Substitutions in a minibinder against an Actinomadura helix-hairpin-helix domain-containing protein

The target was a helix-hairpin-helix domain-containing protein from Actinomadura, possibly a single domain of it.

Target sequence: MQPLQPMPPAPASAEGPKGILWAFVPFLTFGFGTPFSFLYAALRRGSRNLGVTAAGYGIALVGCLALTSSDEVVPVAFGTMLTMMLWVAGTAHAFAVRSSVFPRELPRNRINQHAIEVAKYRRTLREEARALAAEDPALAHELRIGRPDAPRTYDDGGLVDVNHAPGEIIAALPGMDAELAERVVRLRDTQGPFVSAEELAVNADLPPDIVPQLSEYSIFLP

Starting binder sequence: ETEEEKEEKKKIKKELVEIAIEIIKKAIEKIKKAAADDDDDDDDDILEIIILMIDLNVVLFAYVLV

The predicted pose of the binder on its target:
């Protein structure tokens, strides 16, 4: 019996939180980058609200520039104060909406690689469970191999024990339905347990196109 | 302040506005291209936009000082 290998970890979000650099744009540009960062966000997400926000910041900053360029103290003081407020507000605003502009998601190729690794791992678990069942059938029953309907800690990789599992569980096998599962349960109750997927397919008159997938996920404990 | 100094400042401000408009055009074009791109290299595009905005800040700061 081979030792159980650990499940491959989900690909880490090793890229860190997405959009942090974008959210720093208003801060790093002293507020003058705010309209451009929100324009980017608006075009990226197709959001009219973000576009209106970009236009609003742009207009406000042009107004502040005009006030700051005045020859009089009151407009210059007011424009400078508003510029500082827009700098802080723009930065806070960008951080507040960052998660909606850059939703967390993994690159597609890493997602596919992880899915392949998980499928290979699950296949190894089924192979290990089959080997255990062949070597020690009593232990296989104790571990509830093939019984996803029962509480258990052993992970058999998704096997179903056709000889002992409820018909509802058998119906969940690839290519099975409630009618075929009921037929299988009747046959095992009247003619005895099956020894192989090939015997099951012959005796239950199963469509030949489902047998390979059925064989992958079925087990026949004595 | 002489009339020649006022005219020189006006000319410098006009040139700074033209430079600012060119930077803004480049930034908008880069933003459109980056937003249309399906590439996952968003950080590289954002860094380039930040550099353009720093250039714009320098130009706008010079405009205010003049």
């Amino acid at each position: 019996m081979q030792p159980l290998q650990p499940m491959p970890p989900a690909p880490a979000s090793a890229e860190g939180p997405k959009g942090i650099l974008w959210a720093f744009v208003p801060f790093l540009t002293f507020g003058f980058g705010t309209p451009f960062s929100f324009l980017y966000a608006a075009l990226r997400r197709g959001s009219r609200n973000l576009g209106v926000t970009a236009a609003g910041y742009g207009i406000a900053l042009v107004g502040c520039l005009a006030l700051t360029s005045s020859d009089e103290v009151v407009p210059v003081a007011f424009g400078t104060m508003l510029t500082m407020m827009l700098w802080v507000a723009g930065t806070a605003h960008a951080f507040a909406v960052r998660s909606s502009v850059f939703p967390r998601e993994l690159p597609r190729n890493r997602i596919n690689q992880h899915a392949i690794e998980v499928a290979k791992y699950r296949r190894t678990l089924r192979e290990e469970a089959r080997a255990l069942a062949a070597e020690d059938p009593a232990l296989a029953h104790e571990l509830r191999i093939g019984r996803p309907d029962a509480p258990r800690t052993y992970d058999d990789g998704g096997l179903v024990d056709v000889n002992h599992a409820p018909g509802e569980i058998i119906a969940a096998l690839p290519g099975m339905d409630a009618e075929l599962a009921e037929r299988v349960v009747r046959l095992r109750d009247t003619q005895g347990p099956f020894v192989s997927a090939e015997e099951l397919a012959v005796n239950a008159d199963l469509p030949p196109d489902i047998v390979p997938q059925l064989s992958e996920y079925s087990i026949f404990l004595p | 302040e002489t009339e020649e100094e006022k005219e020189e400042k006006k000319k410098i401000k006009k040139e700074l506005v033209e430079i600012a408009i060119e930077i803004i055009k480049k930034a908008i074009e880069k933003i459109k291209k980056a937003a249309a791109d399906d590439d996952d290299d968003d950080d590289d595009d954002i860094l380039e936009i930040i550099i353009l905005m720093i250039d714009l800040n320098v130009v706008l700061f010079a405009y205010v000082l003049v």

None of these binders was made or assayed; every structure and every effect on binding is a prediction.

1. The first step was I31Y. Ile31, in the binder's first helix, lay against Phe36, Leu39 and Tyr40 on a target helix. The variant came out far behind in the prediction, and the starting design remained the incumbent. No reliable bound arrangement emerged, which suggests that tyrosine's ring was too large for the space among these hydrophobic side chains.

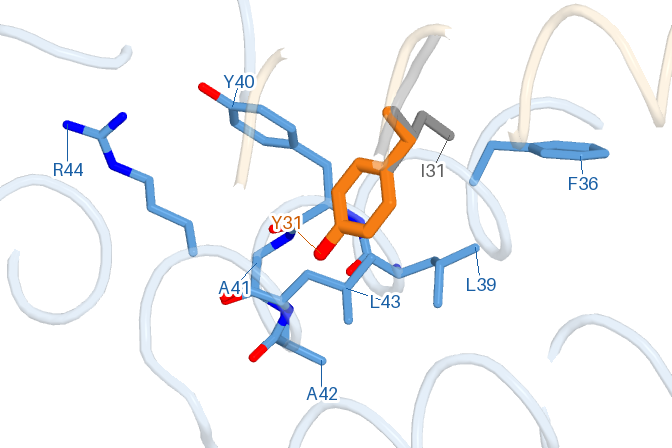
I31Y overlaid on the earlier design's pose near target Phe36, Leu39 and Tyr40, with the old side chain gray, the new one orange and target residues blue. The close-ups each come from a single predicted structure, whose polar contacts are dashed; the text counts only contacts that most of the models share.

2. D42R reversed the charge of Asp42, in the binder's second helix, which formed salt bridges with target Lys18 and Arg44 and a hydrogen bond to Tyr40. The substitution was computed to be strongly unfavorable and was dropped. The binder could not be placed with confidence, probably because arginine brought a positive charge to an already positive patch.

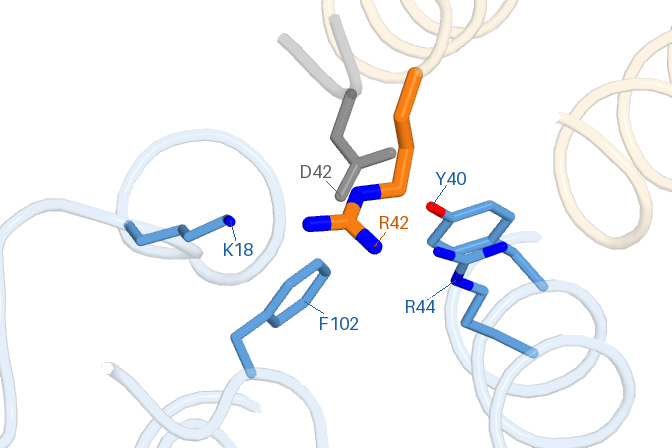
D42R with target Lys18, Tyr40, Arg44 and Phe102.

3. D40F replaced Asp40, a binder loop residue with no lasting target contact. This variant fell far behind the incumbent in the prediction. Its position on the target was uncertain, and the contacts do not explain why. Aspartate may have suited the loop's shape and exposure to water better than phenylalanine.

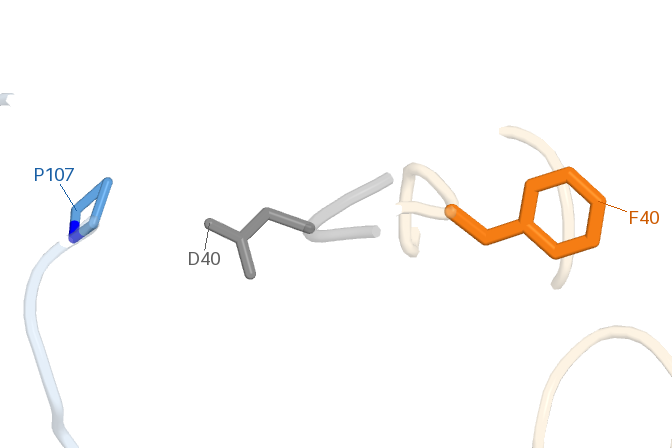
D40F overlaid on the earlier design's pose, with target Pro107.

4. I50L altered Ile50 in the binder's second helix, where it touched target Leu21 and Val25. The variant came out ahead in the prediction and became the incumbent. Leu50 still met Val25 but reached Leu28 in place of Leu21. Leucine is the same size as isoleucine and branches farther from the backbone, so the gain plausibly came from shape, or from leucine's greater preference for helices.

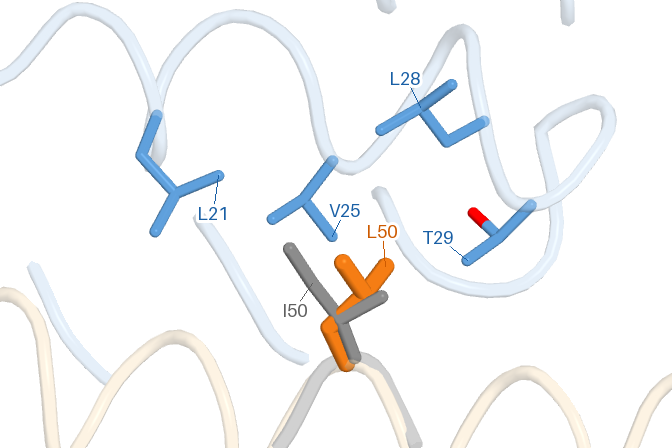
I50L with target Leu21, Val25, Leu28 and Thr29.

5. L60D changed Leu60, farther along the same binder helix, which rested on target Phe32. It was computed to be highly unfavorable and was not kept. Asp60 only grazed Phe32 and Leu65 of the target. A short, charged side chain probably covered the aromatic ring poorly and was costly to withdraw from water.

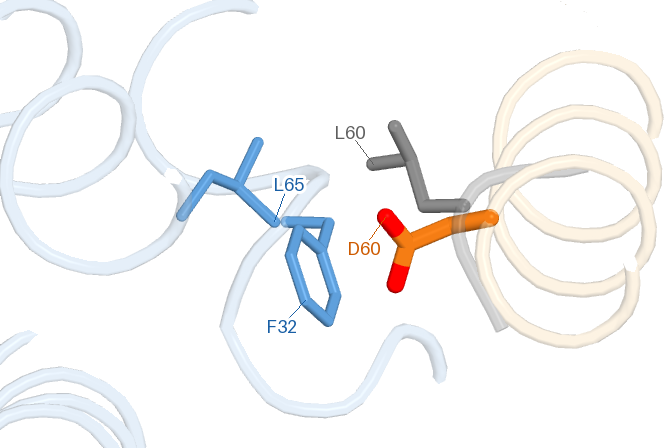
L60D with target Phe32 and Leu65.

6. K25I replaced Lys25, in the binder's first helix, which had no consistent contact with the target. The prediction was essentially unchanged, so the incumbent stood. Ile25 also stayed clear of the target, presumably leaving its hydrophobic surface nothing to pair with across the interface.

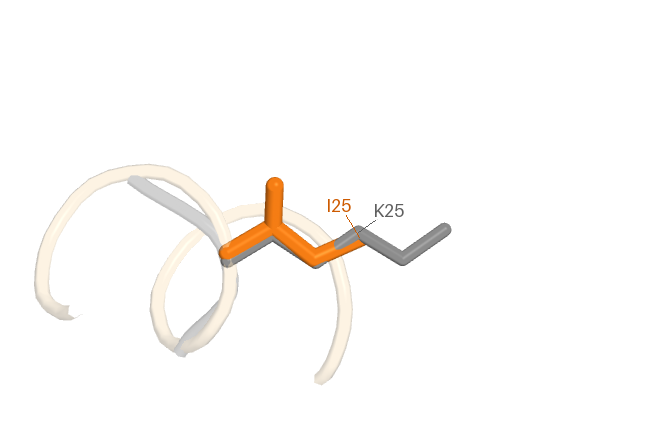
K25I, with no target residue near enough to be drawn.

7. I31W returned to binder Ile31 and its contacts with target Phe36, Leu39 and Tyr40. The prediction put this variant far behind, and isoleucine stayed. As with tyrosine, no dependable complex was obtained, strengthening the inference that the site had no room for a large aromatic side chain.

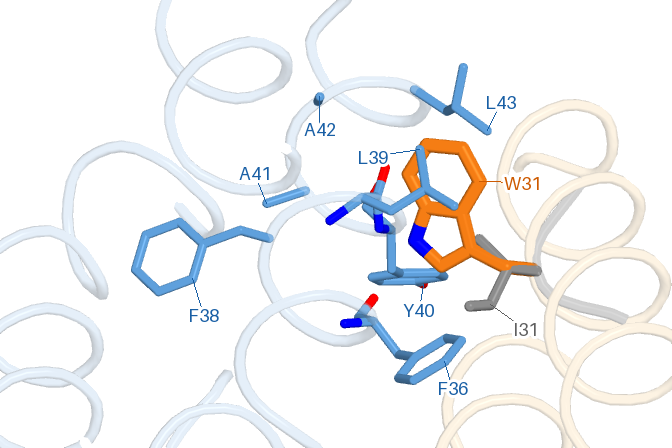
I31W overlaid on the earlier design's pose, near target Phe36, Leu39, Tyr40 and Leu43.

8. M53Y exchanged Met53, in the binder's second helix, which lay across target Thr29, Gly33 and Phe36. The substitution was computed to be very unfavorable and was discarded. The variant had no well-defined placement. Glycine lets a neighboring helix approach closely, and a rigid tyrosine ring may not have fitted where flexible methionine did.

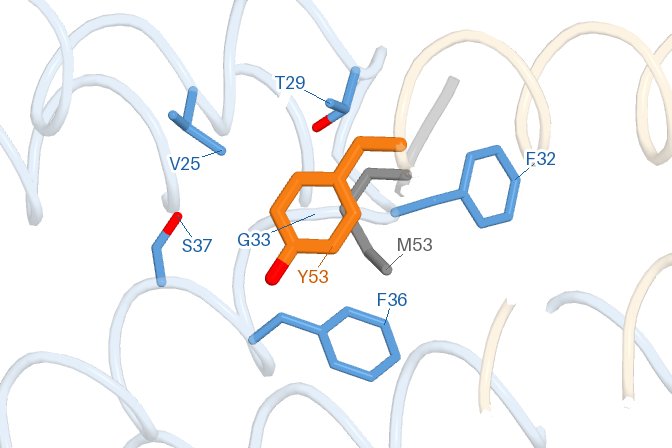
M53Y near target Thr29, Phe32, Gly33 and Phe36.

9. A35V enlarged Ala35, in the binder's first helix, which touched target Leu43. The variant came out about level in the prediction and was not adopted. Val35 reached target Tyr40 and Arg44 as well as Leu43, but binder Ala34 lost its contact with Tyr40. The gain and loss may have cancelled.

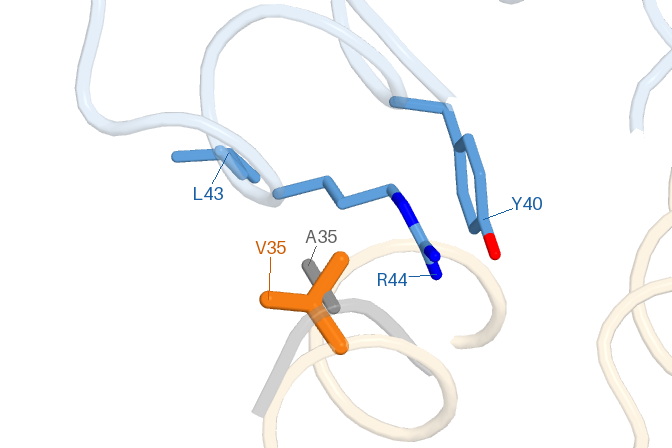
A35V with target Tyr40, Leu43 and Arg44.

10. N57Q lengthened Asn57, in the binder's second helix, which sat against target Thr29 and hydrogen-bonded to its backbone. This variant came out behind in the prediction, leaving the incumbent in place. Gln57 touched target Thr29 and Phe30 without the hydrogen bond. Its extra methylene group may have made the side chain too long to sit comfortably there.

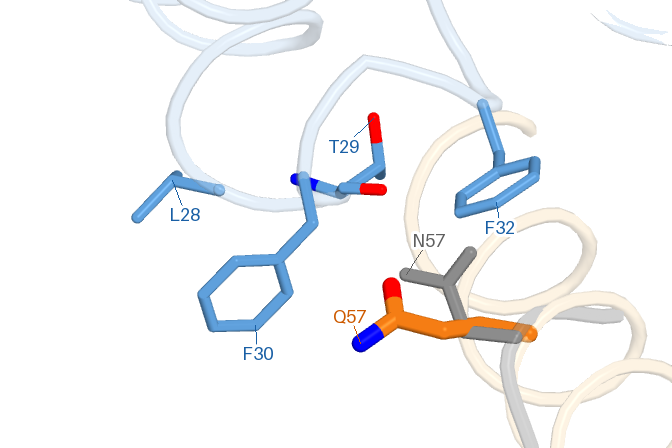
N57Q with target Leu28, Thr29, Phe30 and Phe32.

11. K33E reversed the charge of Lys33, a residue of the binder's first helix with no persistent target contact. The change was computed to be about neutral, and lysine was retained. Glu33 found no steady partner either, so charge at this position seemed to matter little.

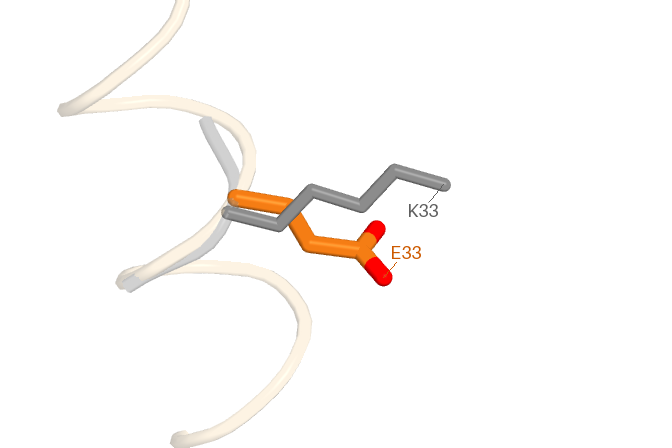
K33E, with no target residue close enough to appear.

12. N57D put an acid in place of binder Asn57, which touched target Thr29 and hydrogen-bonded to its backbone. The substitution was computed to be favorable and joined I50L in the incumbent. Asp57 stayed against Thr29 without the hydrogen bond, so that bond was apparently dispensable. Aspartate, unlike glutamine, preserves asparagine's length, but the contacts do not explain why it was preferred to asparagine itself.

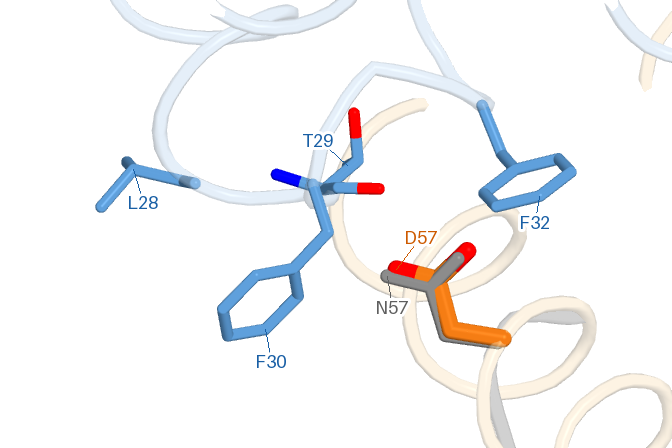
N57D with target Leu28, Thr29, Phe30 and Phe32.

13. M53L revisited binder Met53, which contacted target Thr29, Gly33 and Phe36. The variant came out ahead in the prediction and became the incumbent, carrying I50L+M53L+N57D. Leu53 kept Thr29 and Phe36 but no longer touched Gly33, and binder Asp42 lost its hydrogen bond to target Tyr40. Leucine, smaller than tyrosine and less flexible than methionine, may have filled the site while giving up less freedom of motion.

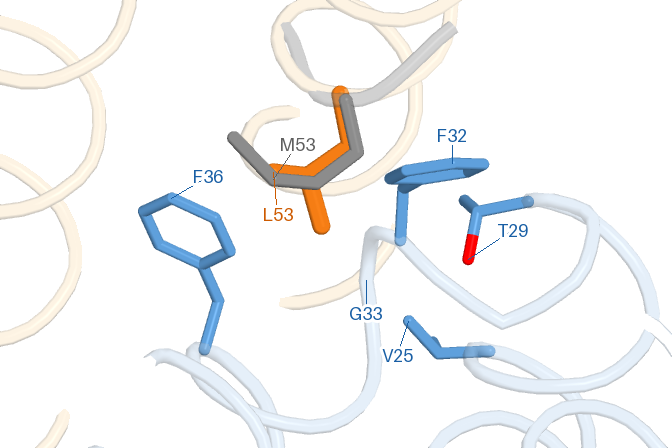
M53L near target Val25, Thr29, Gly33 and Phe36.

14. A35V was tried again on this incumbent, in which binder Ala35 touched both Tyr40 and Leu43 of the target. The prediction showed no clear difference, and alanine remained. Val35 added target Arg44, while binder Ala34 again parted from Tyr40, suggesting the same trade as in step 9.

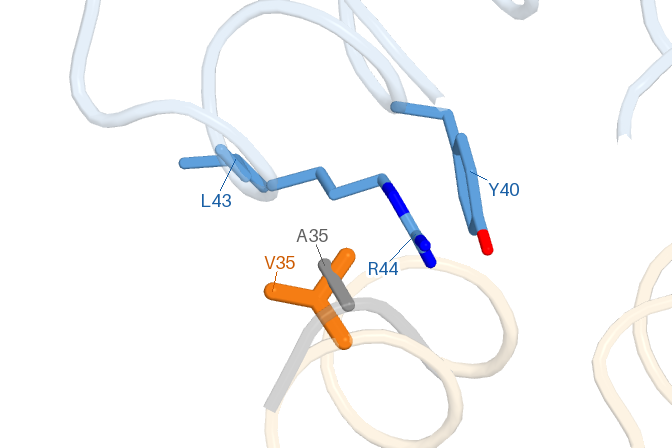
A35V beside target Tyr40, Leu43 and Arg44.

15. D42E lengthened binder Asp42, whose salt bridge at this stage was with target Arg44. The substitution was computed to be roughly neutral and was not carried forward. Glu42 lay against target Phe102 and made no salt bridge. This suggests that the penalty in step 2 owed more to arginine's charge or bulk than to the loss of a particular ion pair.

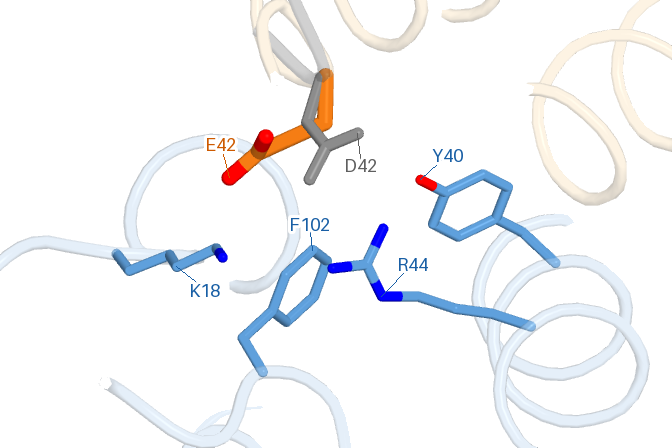
D42E with target Lys18, Tyr40, Arg44 and Phe102.

16. Y63F removed the hydroxyl of Tyr63, near the binder's C terminus, where it leaned on target Leu65. The variant ran about even in the prediction, and the incumbent was kept. Phe63 only brushed target Ser69, implying that neither the hydroxyl nor the Leu65 contact contributed much.

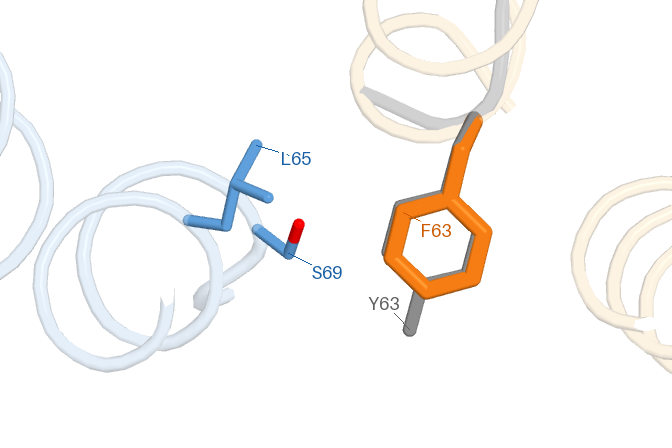
Y63F with target Leu65 and Ser69.

The best design overall was I50L+M53L+N57D. It came out far ahead of the starting binder in the prediction, with a confidently modelled interface.

Final binder sequence: ETEEEKEEKKKIKKELVEIAIEIIKKAIEKIKKAAADDDDDDDDDILEILILLIDLDVVLFAYVLV

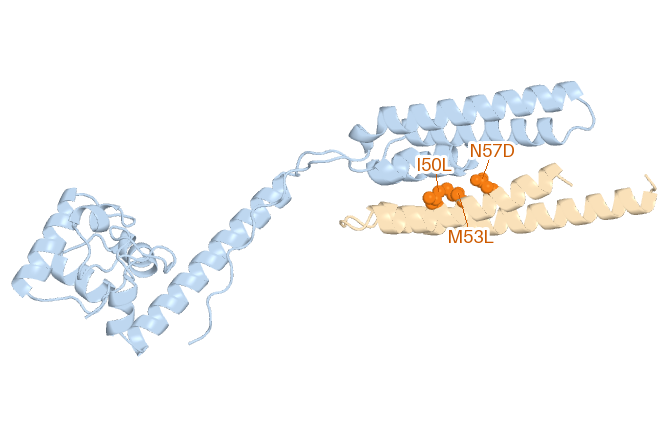
The whole final complex, with the target pale blue, the binder pale orange and the side chains of I50L+M53L+N57D as orange spheres.

Against this target, the predictions favored a largely hydrophobic face spread over two binder helices. In the first, Ile24, Ala27, Ile28, Ile31, Ala34 and Ala35 covered target Phe36, Leu39, Tyr40 and Leu43. In the second, Ile46, Leu47 and Leu50 covered target Leu21, Trp22, Val25 and Leu28, while binder Leu53, Leu56 and Leu60 met target Thr29, Phe32 and Phe36. Among the side chains tried, the predictions favored isoleucine at binder position 31, leucine at 50, 53 and 60, the short aspartate at 57, and either acid at 42, near target Arg44.

They disfavored large aromatic residues at 31 and 53, arginine at 42, aspartate at 60, glutamine at 57 and phenylalanine at loop position 40. Substitutions at 25, 33, 35 and 63 made little computed difference. Every predicted gain came from exchanging a residue already at the interface for one of similar size.